Our target is a tRNA-specific adenosine deaminase from Pseudomonadota, an enzyme that converts adenosine to inosine in transfer RNA. The site is a stretch of beta strand with helical surfaces beside it, and our binder is a nanobody.

Here is the target: MGVDPLIDEKWMALAIEQAKQAQEVDEMPVGAILVQNNQLISSAHNQPISNNDPTAHAEIQLLRAAGKQLNNYRLSGTVLYVTLEPCAMCLGAIVHARISCVVFGAYDQKSGVCGSCIDLPNSQCFNHSINIQGGILANKCKELLQKFFKKKRKKTEK

And here is the starting nanobody: EVQLLESGGGEVQPGGSLRLSCAASGFTVSTNIMSWYRQAPGKQREWVSTIFRSGITDYAESVKGRFTISRDNAKNTLYLQMSSLRAEDTAVYYCAKAKSPTFVVNDPNNYYWGQGTLVTVKP

Modelled complex:
């Protein structure tokens, strides 16, 4: 995680690009990017419907692909950018992957565990600290979700 | 069918410039993640630059400030403008299309590849 907000906004903009691609295939528009040394390592978007896999969140897809390619489940020194506050499952995976920093966009009042529903990173349940920052391009991230849920409501009414 | 045809390689003196082109068919360049890679003799293929659907670009540190990735949507063509060329830039340059937005940059199975074009920077 850089101290330069323009760098964080660049990477979040790429995560948003991934979220838009999820939307194109009728998935909840959540995207994620993994960065090391200011270079993109991996990207992914939400795919649980497409994959018939309840664990196929953007973060999980990202971590699996990166770990396999790097031949290492420890992804130390990396920053994970995701358009929506991580849920409990994804935070657990992020901790196991030894991610140094998570930067997220929109807060998730329903399922977010990085300050919304609960603040799991600041619990004493983890053996190491993880640096977490939310709110980067939050309005753009929130707008995508709102458009997606508005569109789904209209399909249900028909 | 995805097809990628690189051109524009050749011999150049140190400090010189070249523009590589990649003519694409079977898909639209502007709606896909496009990259350039290079492979020097006896070395692994290495990433050079990427242009994303949004137009955001990224570069390997070794070429930053010297190379510029771009695209011409009307011609469905990807470009790499290379300047201040050095002997270590000698390689076969490949155009690559990401197969999916979900990918790992350094995994060659994540891309469709062109045939390559040779750039030789004289010692």
């Amino acid at each position: 995680m850089g101290v330069d907000p323009l760098i964080d906004e660049k990477w979040m903009a790429l995560a948003i690009e991934q979220a838009k691609q999820a939307q194109e295939v009728d998935e909840m528009p959540v995207g994620a990017i993994l960065v090391q040394n200011n270079q993109l390592i991996s990207s992914a978007h939400n795919q649980p419907i497409s994959n018939n896999d309840p664990t196929a969140h953007a973060e999980i897809q990202l971590l699996r692909a990166a770990g396999k390619q790097l031949n290492n489940y420890r992804l130390s020194g990396t920053v994970l950018y995701v358009t929506l506050e991580p849920c409990a499952m994804c935070l657990g995976a992020i901790v196991h992957a030894r991610i140094s920093c998570v930067v997220f966009g929109a807060y998730d009042q329903k399922s977010g565990v990085c300050g919304s529903c609960i603040d799991l990173p600041n619990s004493q349940c983890f053996n190491h600290s993880i640096n977490i920052q939310g709110g980067i391009l939050a309005n753009k991230c929130k707008e995508l979700l709102q458009k997606f849920f508005k569109k789904k409501r209209k399909k249900t009414e028909k | 069918e995805v097809q990628l045809l690189e051109s524009g390689g050749g011999e150049v003196q140190p400090g010189g410039s070249l523009r590589l082109s990649c003519a694409a068919s079977g898909f639209t360049v502007s709606t896909n993640i496009m990259s350039w890679y290079r492979q020097a003799p006896g070395k692994q293929r290495e990433w050079v630059s990427t242009i994303f659907r949004s137009g955001i670009t990224d570069y390997a540190e070794s070429v930053k400030g010297r190379f510029t990735i771009s695209r011409d949507n009307a011609k469905n063509t990807l470009y790499l403008q290379m300047s201040s060329l050095r002997a270590e830039d000698t390689a076969v340059y490949y155009c690559a299309k990401a197969k999916s937005p979900t990918f790992v940059v350094n995994d060659p199975n994540n891309y469709y590849w062109g045939q390559g074009t040779l750039v030789t920077v004289k010692p």

Every structure and binding effect we discuss comes from computation, with nothing measured. Numbering is sequential along each chain and follows no antibody scheme.

At the start, the nanobody's CDR2 loop faces the target helix carrying Lys10, Leu14, Glu17 and Gln21. CDR3 runs along the target's strand, making backbone-to-backbone hydrogen bonds with Ile41 and Ser43, and reaches Gln69 on another helix. Each candidate mutates the best nanobody so far, which we call the incumbent.

## Candidate 1

We begin with F52W + I56L + P101E, and predicted affinity is far lower. In the incumbent, Phe52 and Ile56 share target Leu14, while Pro101 rests against target Gln21 and His45. Reshaping the hydrophobic pair could spoil its fit, and glutamate replaces a rigid ring with a flexible, charged chain. No reliable pose emerges to distinguish these possibilities, and we keep the starting design.

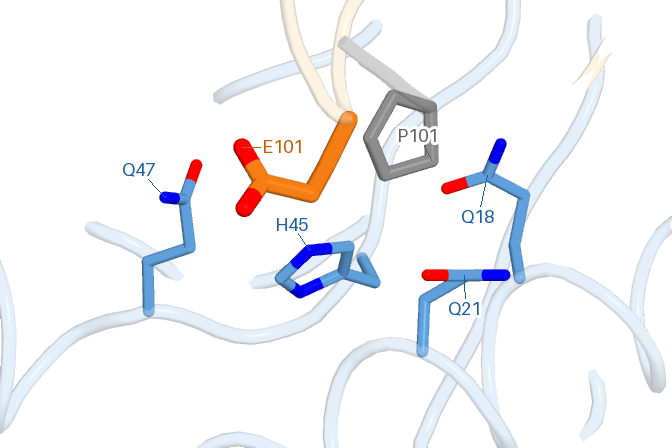
P101E is shown near target Gln18, Gln21, His45 and Gln47, with the old side chain gray, the new one orange and target residues blue. These views use one predicted model apiece and draw its polar contacts as dashes; a bond that most other predictions lack is treated as absent in the text.

## Candidate 2

R53I + T102V comes out ahead in the prediction and becomes the incumbent. Binder Arg53 has a salt bridge to target Glu24 and a hydrogen bond to Gln21. Isoleucine gives up both, but keeps the packing and backbone hydrogen bond with target Glu17.

In CDR3, Val102 touches target His45 as well as Ala44, and Pro101 gains a backbone hydrogen bond to target Gln18. Exposed polar contacts compete with water, so arginine's may be cheap to lose, though we cannot credit either mutation alone.

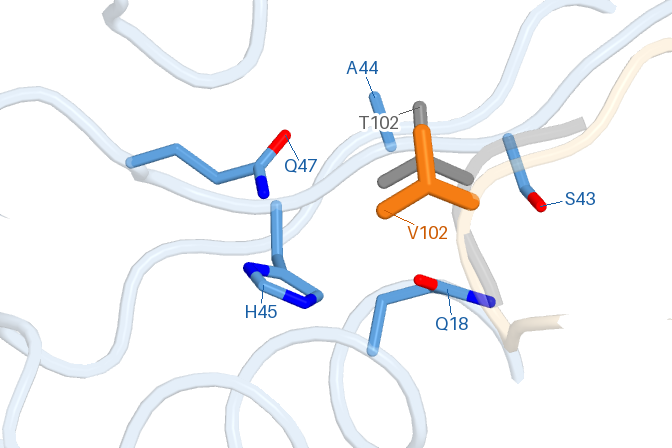
T102V appears with target Gln18, Ser43, Ala44, His45 and Gln47.

## Candidate 3

P101N + F103Y ranks far worse. The incumbent's Pro101 lies against target Gln21 and His45, and its Phe103 touches target Leu40 while pairing backbones with Ser43. Asparagine may loosen the loop, and tyrosine adds a hydroxyl to accommodate. The variant cannot be placed with confidence, so these remain inferences.

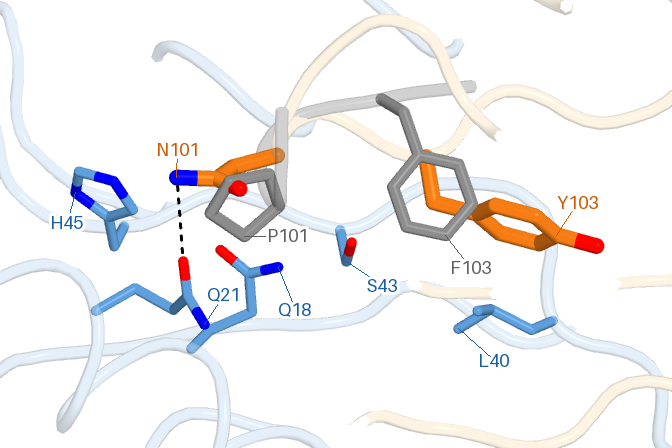
P101N + F103Y is drawn with target Gln18, Gln21, Leu40, Ser43 and His45.

## Candidate 4

Next is V102F + D107W, which is predicted to be severely damaging. Beforehand, binder Val102 sits on target Ala44 and His45, and binder Asp107 only grazes target Gln69. Large aromatic rings may be awkward to fit at these points, but we have no dependable pose in which to check.

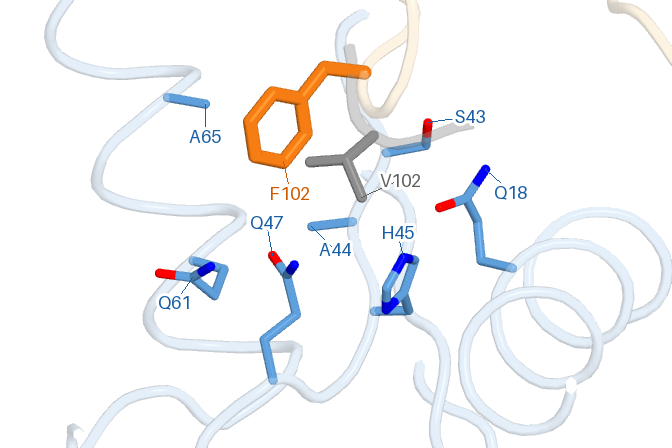
V102F is seen among target residues including Ala44, His45, Gln47 and Gln61.

## Candidate 5

With P101A + V102I + N106D, the design falls far behind in the prediction. The binder loses the proline ring beside target His45, gains bulk over target Ala44, and acquires a charge where its backbone bonds to target Gln69. The new arrangement is uncertain. Proline loss recurs in poor results, which makes it a suspect, although other mutations always accompany it.

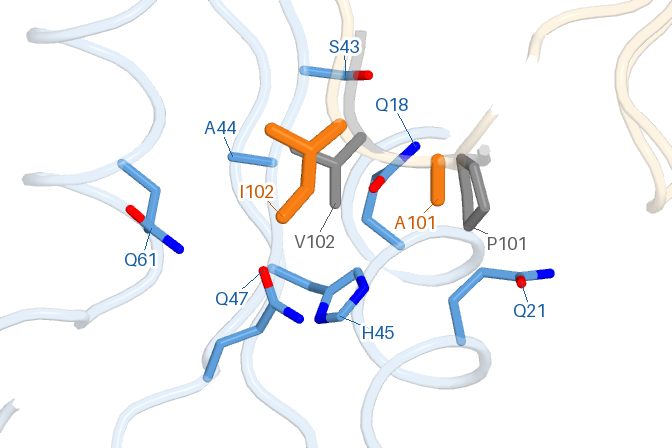
V102I and P101A are shown near target Gln21, Ser43, Ala44 and His45.

## Candidate 6

D58L + V102T + V105I is predicted to improve binding, and we carry all three forward. Binder position 58 trades a salt bridge with target Lys10 for packing against Trp11, Leu14 and Leu40. Covering that hydrophobic patch is a plausible source of the gain, though it is not isolated here.

Binder Ile105 keeps valine's contacts with target Leu40 and Ile41, including the backbone pairing. The restored Thr102 stays on target Ala44 and lets go of His45.

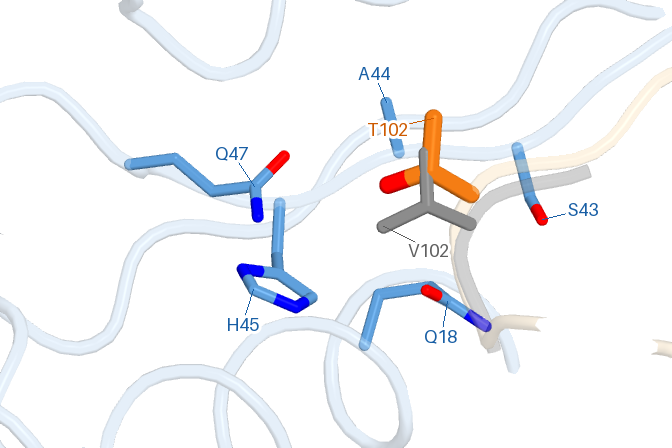
V102T is pictured beside target Gln18, Ser43, Ala44, His45 and Gln47.

## Candidate 7

For L58D + I105V + N106R, predicted affinity is much lower. Aspartate returns a charge to the position covering target Trp11, Leu14 and Leu40, and valine offers less surface to the target's strand. Both reversals could cost hydrophobic packing. However, arginine also replaces binder Asn106 beside target Gln69, and with no trustworthy pose we cannot divide the blame.

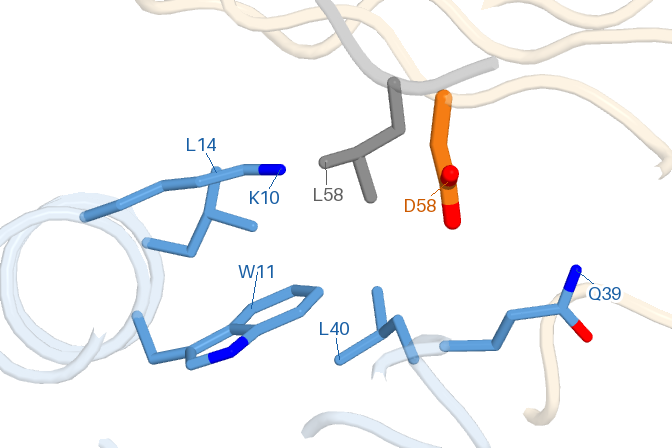
L58D appears with target Lys10, Trp11, Leu14, Gln39 and Leu40.

## Candidate 8

F52E + I53R + I56M, all in CDR2, is predicted to impair binding sharply. The incumbent's Phe52 touches target Leu14, Glu17 and Leu40, so glutamate would bring a negative charge to greasy side chains and another acid. That seems a likely problem, although the variant's placement is unresolved. The other mutations also replace isoleucines that contact the target helix at Gln21, Ala13 and Leu14.

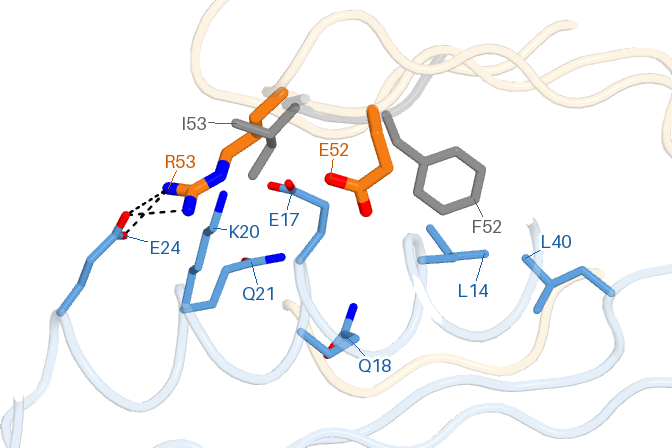
F52E and I53R are drawn near target Leu14, Glu17, Gln21, Glu24 and Leu40.

## Candidate 9

Now take S54P + T102M, which ranks much worse. Binder Ser54 hydrogen-bonds to target Glu17 through both its backbone and its side chain. Proline has neither an amide hydrogen nor a hydroxyl, and simply touches the glutamate.

Its binder neighbors suffer too: Phe52 loses contact with target Glu17, and Ile53 loses its backbone bond there along with its packing on target Gln21. Binder Met102 reaches beyond target Ala44 to His45 and Gln47, apparently without making up for the disruption.

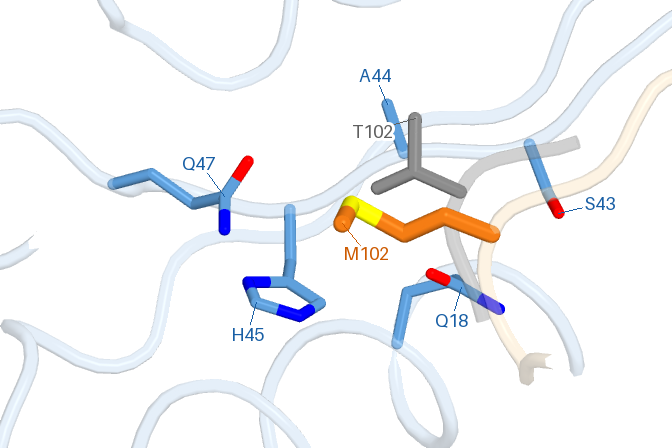
T102M is shown with target Gln18, Ser43, Ala44, His45 and Gln47.

## Candidate 10

The prediction puts S54T + F103I + D107G far behind. Binder Thr54 keeps a side-chain hydrogen bond to target Glu17 but loses the backbone one. In CDR3, Ile103 still pairs with target Ser43 and adds a backbone bond to Ser42, yet no longer reaches Leu40, while Gly107 only brushes target Gln69. Binder Pro101 and Val104 also shed contacts, so the cost may be spread over both loops.

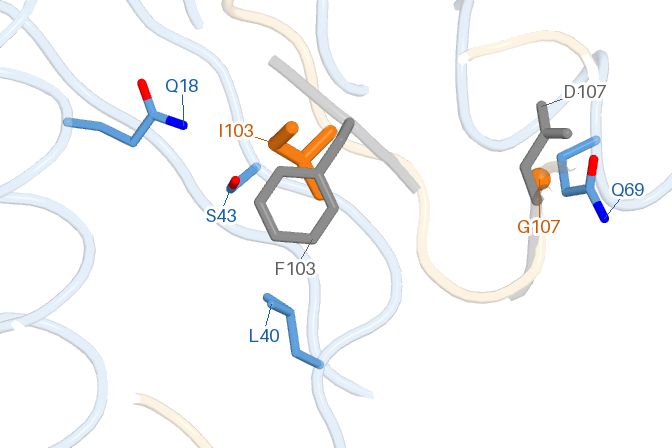
F103I and D107G are seen with target Gln18, Leu40, Ser43 and Gln69.

## Candidate 11

T102H + F103Y has lower predicted affinity than the incumbent. Locally, contacts grow: binder His102 hydrogen-bonds to target Gln47 and the Ser43 backbone, and binder Tyr103 touches target Ile41 as well as Leu40. Elsewhere, the binder's Ile53, Leu58 and Pro101 lose their packing on target Gln21, Leu14 and His45, respectively. Larger side chains may be buying local contacts at the expense of the overall fit.

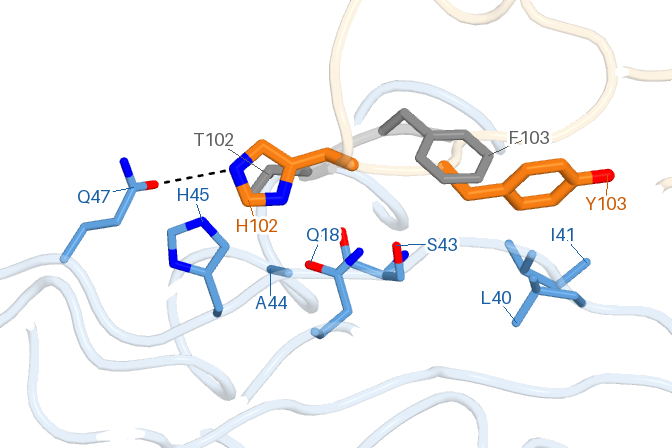
T102H + F103Y appears beside target Leu40, Ile41, Ser43, His45 and Gln47.

## Candidate 12

F52Y + N106S + D107N is predicted to be highly damaging. Tyrosine adds a hydroxyl to a ring lying against target Leu14, Glu17 and Leu40, where burying a polar group could be costly. The other mutations alter the binder residues whose backbone bond and packing engage target Gln69. No convincing pose results, so the cause stays open.

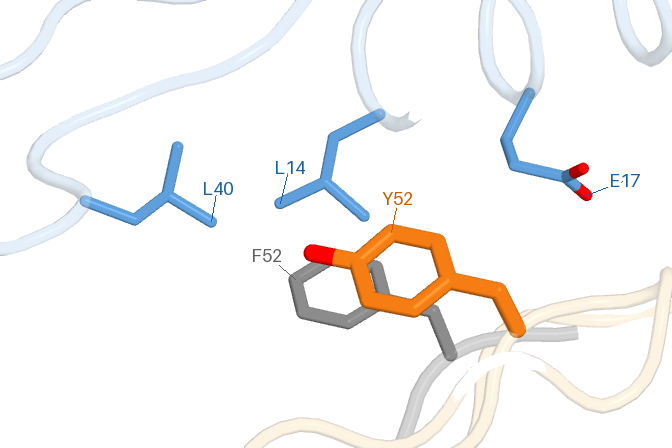
F52Y is pictured with target Leu14, Glu17 and Leu40.

## Candidate 13

P101Q + T102H ranks worse. Binder Gln101 retains proline's contacts with target Gln18 and Gln21 but loses those with Ser43 and His45. Binder His102 adds hydrogen bonds to target Gln18 and Gln47, while farther along CDR3, Val104 leaves target Ser42 and Ala65, and Ile105 leaves target Leu40. Again, new polar contacts seem not to repay lost packing.

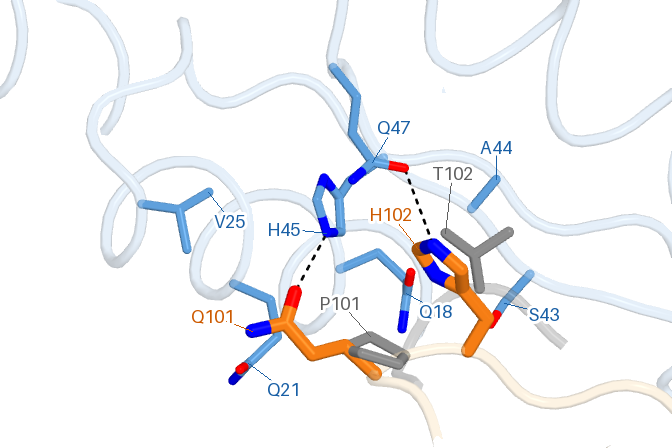
T102H and P101Q are shown near target Gln18, Gln21, Ser43, His45 and Gln47.

## Candidate 14

With V104I + I105V + N109G, predicted affinity is far lower. Binder Ile104 keeps target Ala65 and Gln69 but loses Ser42, and binder Val105 keeps its backbone bond to target Ile41 while losing the packing there. Binder Asp107 also comes away from target Gln69. These shifts suggest a fit sensitive to side-chain size. Binder position 109 has no persistent target contact either way, though glycine could make the loop more flexible.

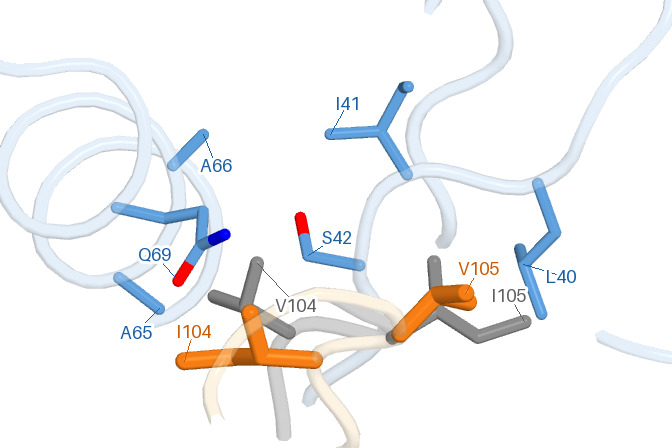
V104I and I105V are drawn with target Leu40, Ile41, Ser42, Ala65, Ala66 and Gln69.

## Candidate 15

L58I + Y111F is predicted to be advantageous and becomes the incumbent. Binder Ile58 stays on target Trp11 and Leu40 but gives up Leu14, and binder Phe52 loses target Leu40. Position 111 of the binder makes no lasting target contact before or after. The contacts do not explain this gain.

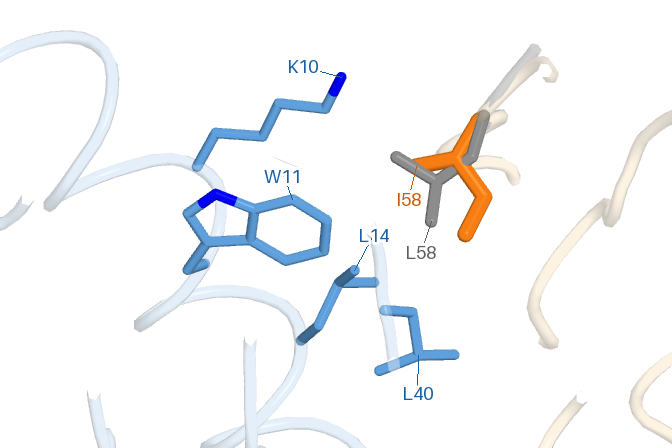
L58I is seen beside target Lys10, Trp11, Leu14 and Leu40.

## What the target wants

Candidate 15 is our best design overall, differing from the start by R53I + D58I + V105I + Y111F. It ranks far better than the starting nanobody, with moderate confidence in its predicted interface.

Its sequence is: EVQLLESGGGEVQPGGSLRLSCAASGFTVSTNIMSWYRQAPGKQREWVSTIFISGITIYAESVKGRFTISRDNAKNTLYLQMSSLRAEDTAVYYCAKAKSPTFVINDPNNFYWGQGTLVTVKP

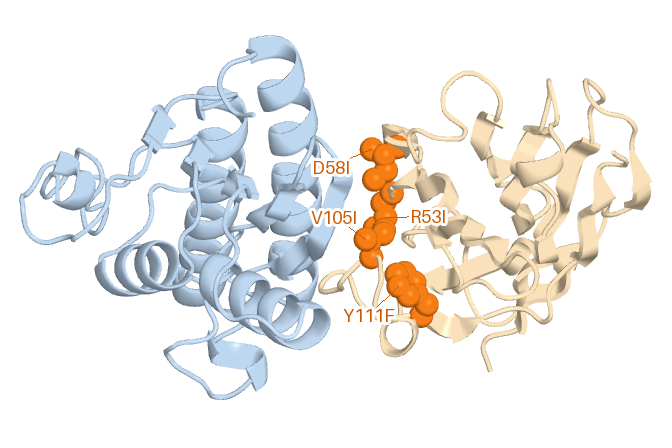
The whole final complex shows the target in pale blue and the binder in pale orange, with side chains that differ from the start as orange spheres.

Because mutations always come in groups, our lessons about single positions are inferences. In CDR2, the predictions favor a hydrophobic face: Phe52 and Ile56 over target Leu14, and isoleucine or leucine at 58 against target Trp11 and Leu40. Beside that face, binder Ser54 and the Ile53 backbone supply hydrogen bonds to target Glu17. The starting salt bridges appear dispensable.

In CDR3, they favor preserving the backbone pairing of Phe103 and Ile105 with target Ser43 and Ile41, with both hydrophobic side chains on target Leu40. Around these, the binder does best with a rigid Pro101, a small threonine or valine at 102, a compact Val104, and Asn106 and Asp107 beside target Gln69.

The predictions disfavor designs that replace the binder's Pro101 or Ser54, put bulky residues at 102, or make position 52 larger or more polar. They also caution against adding hydrogen bonds when the price is packing elsewhere in the interface.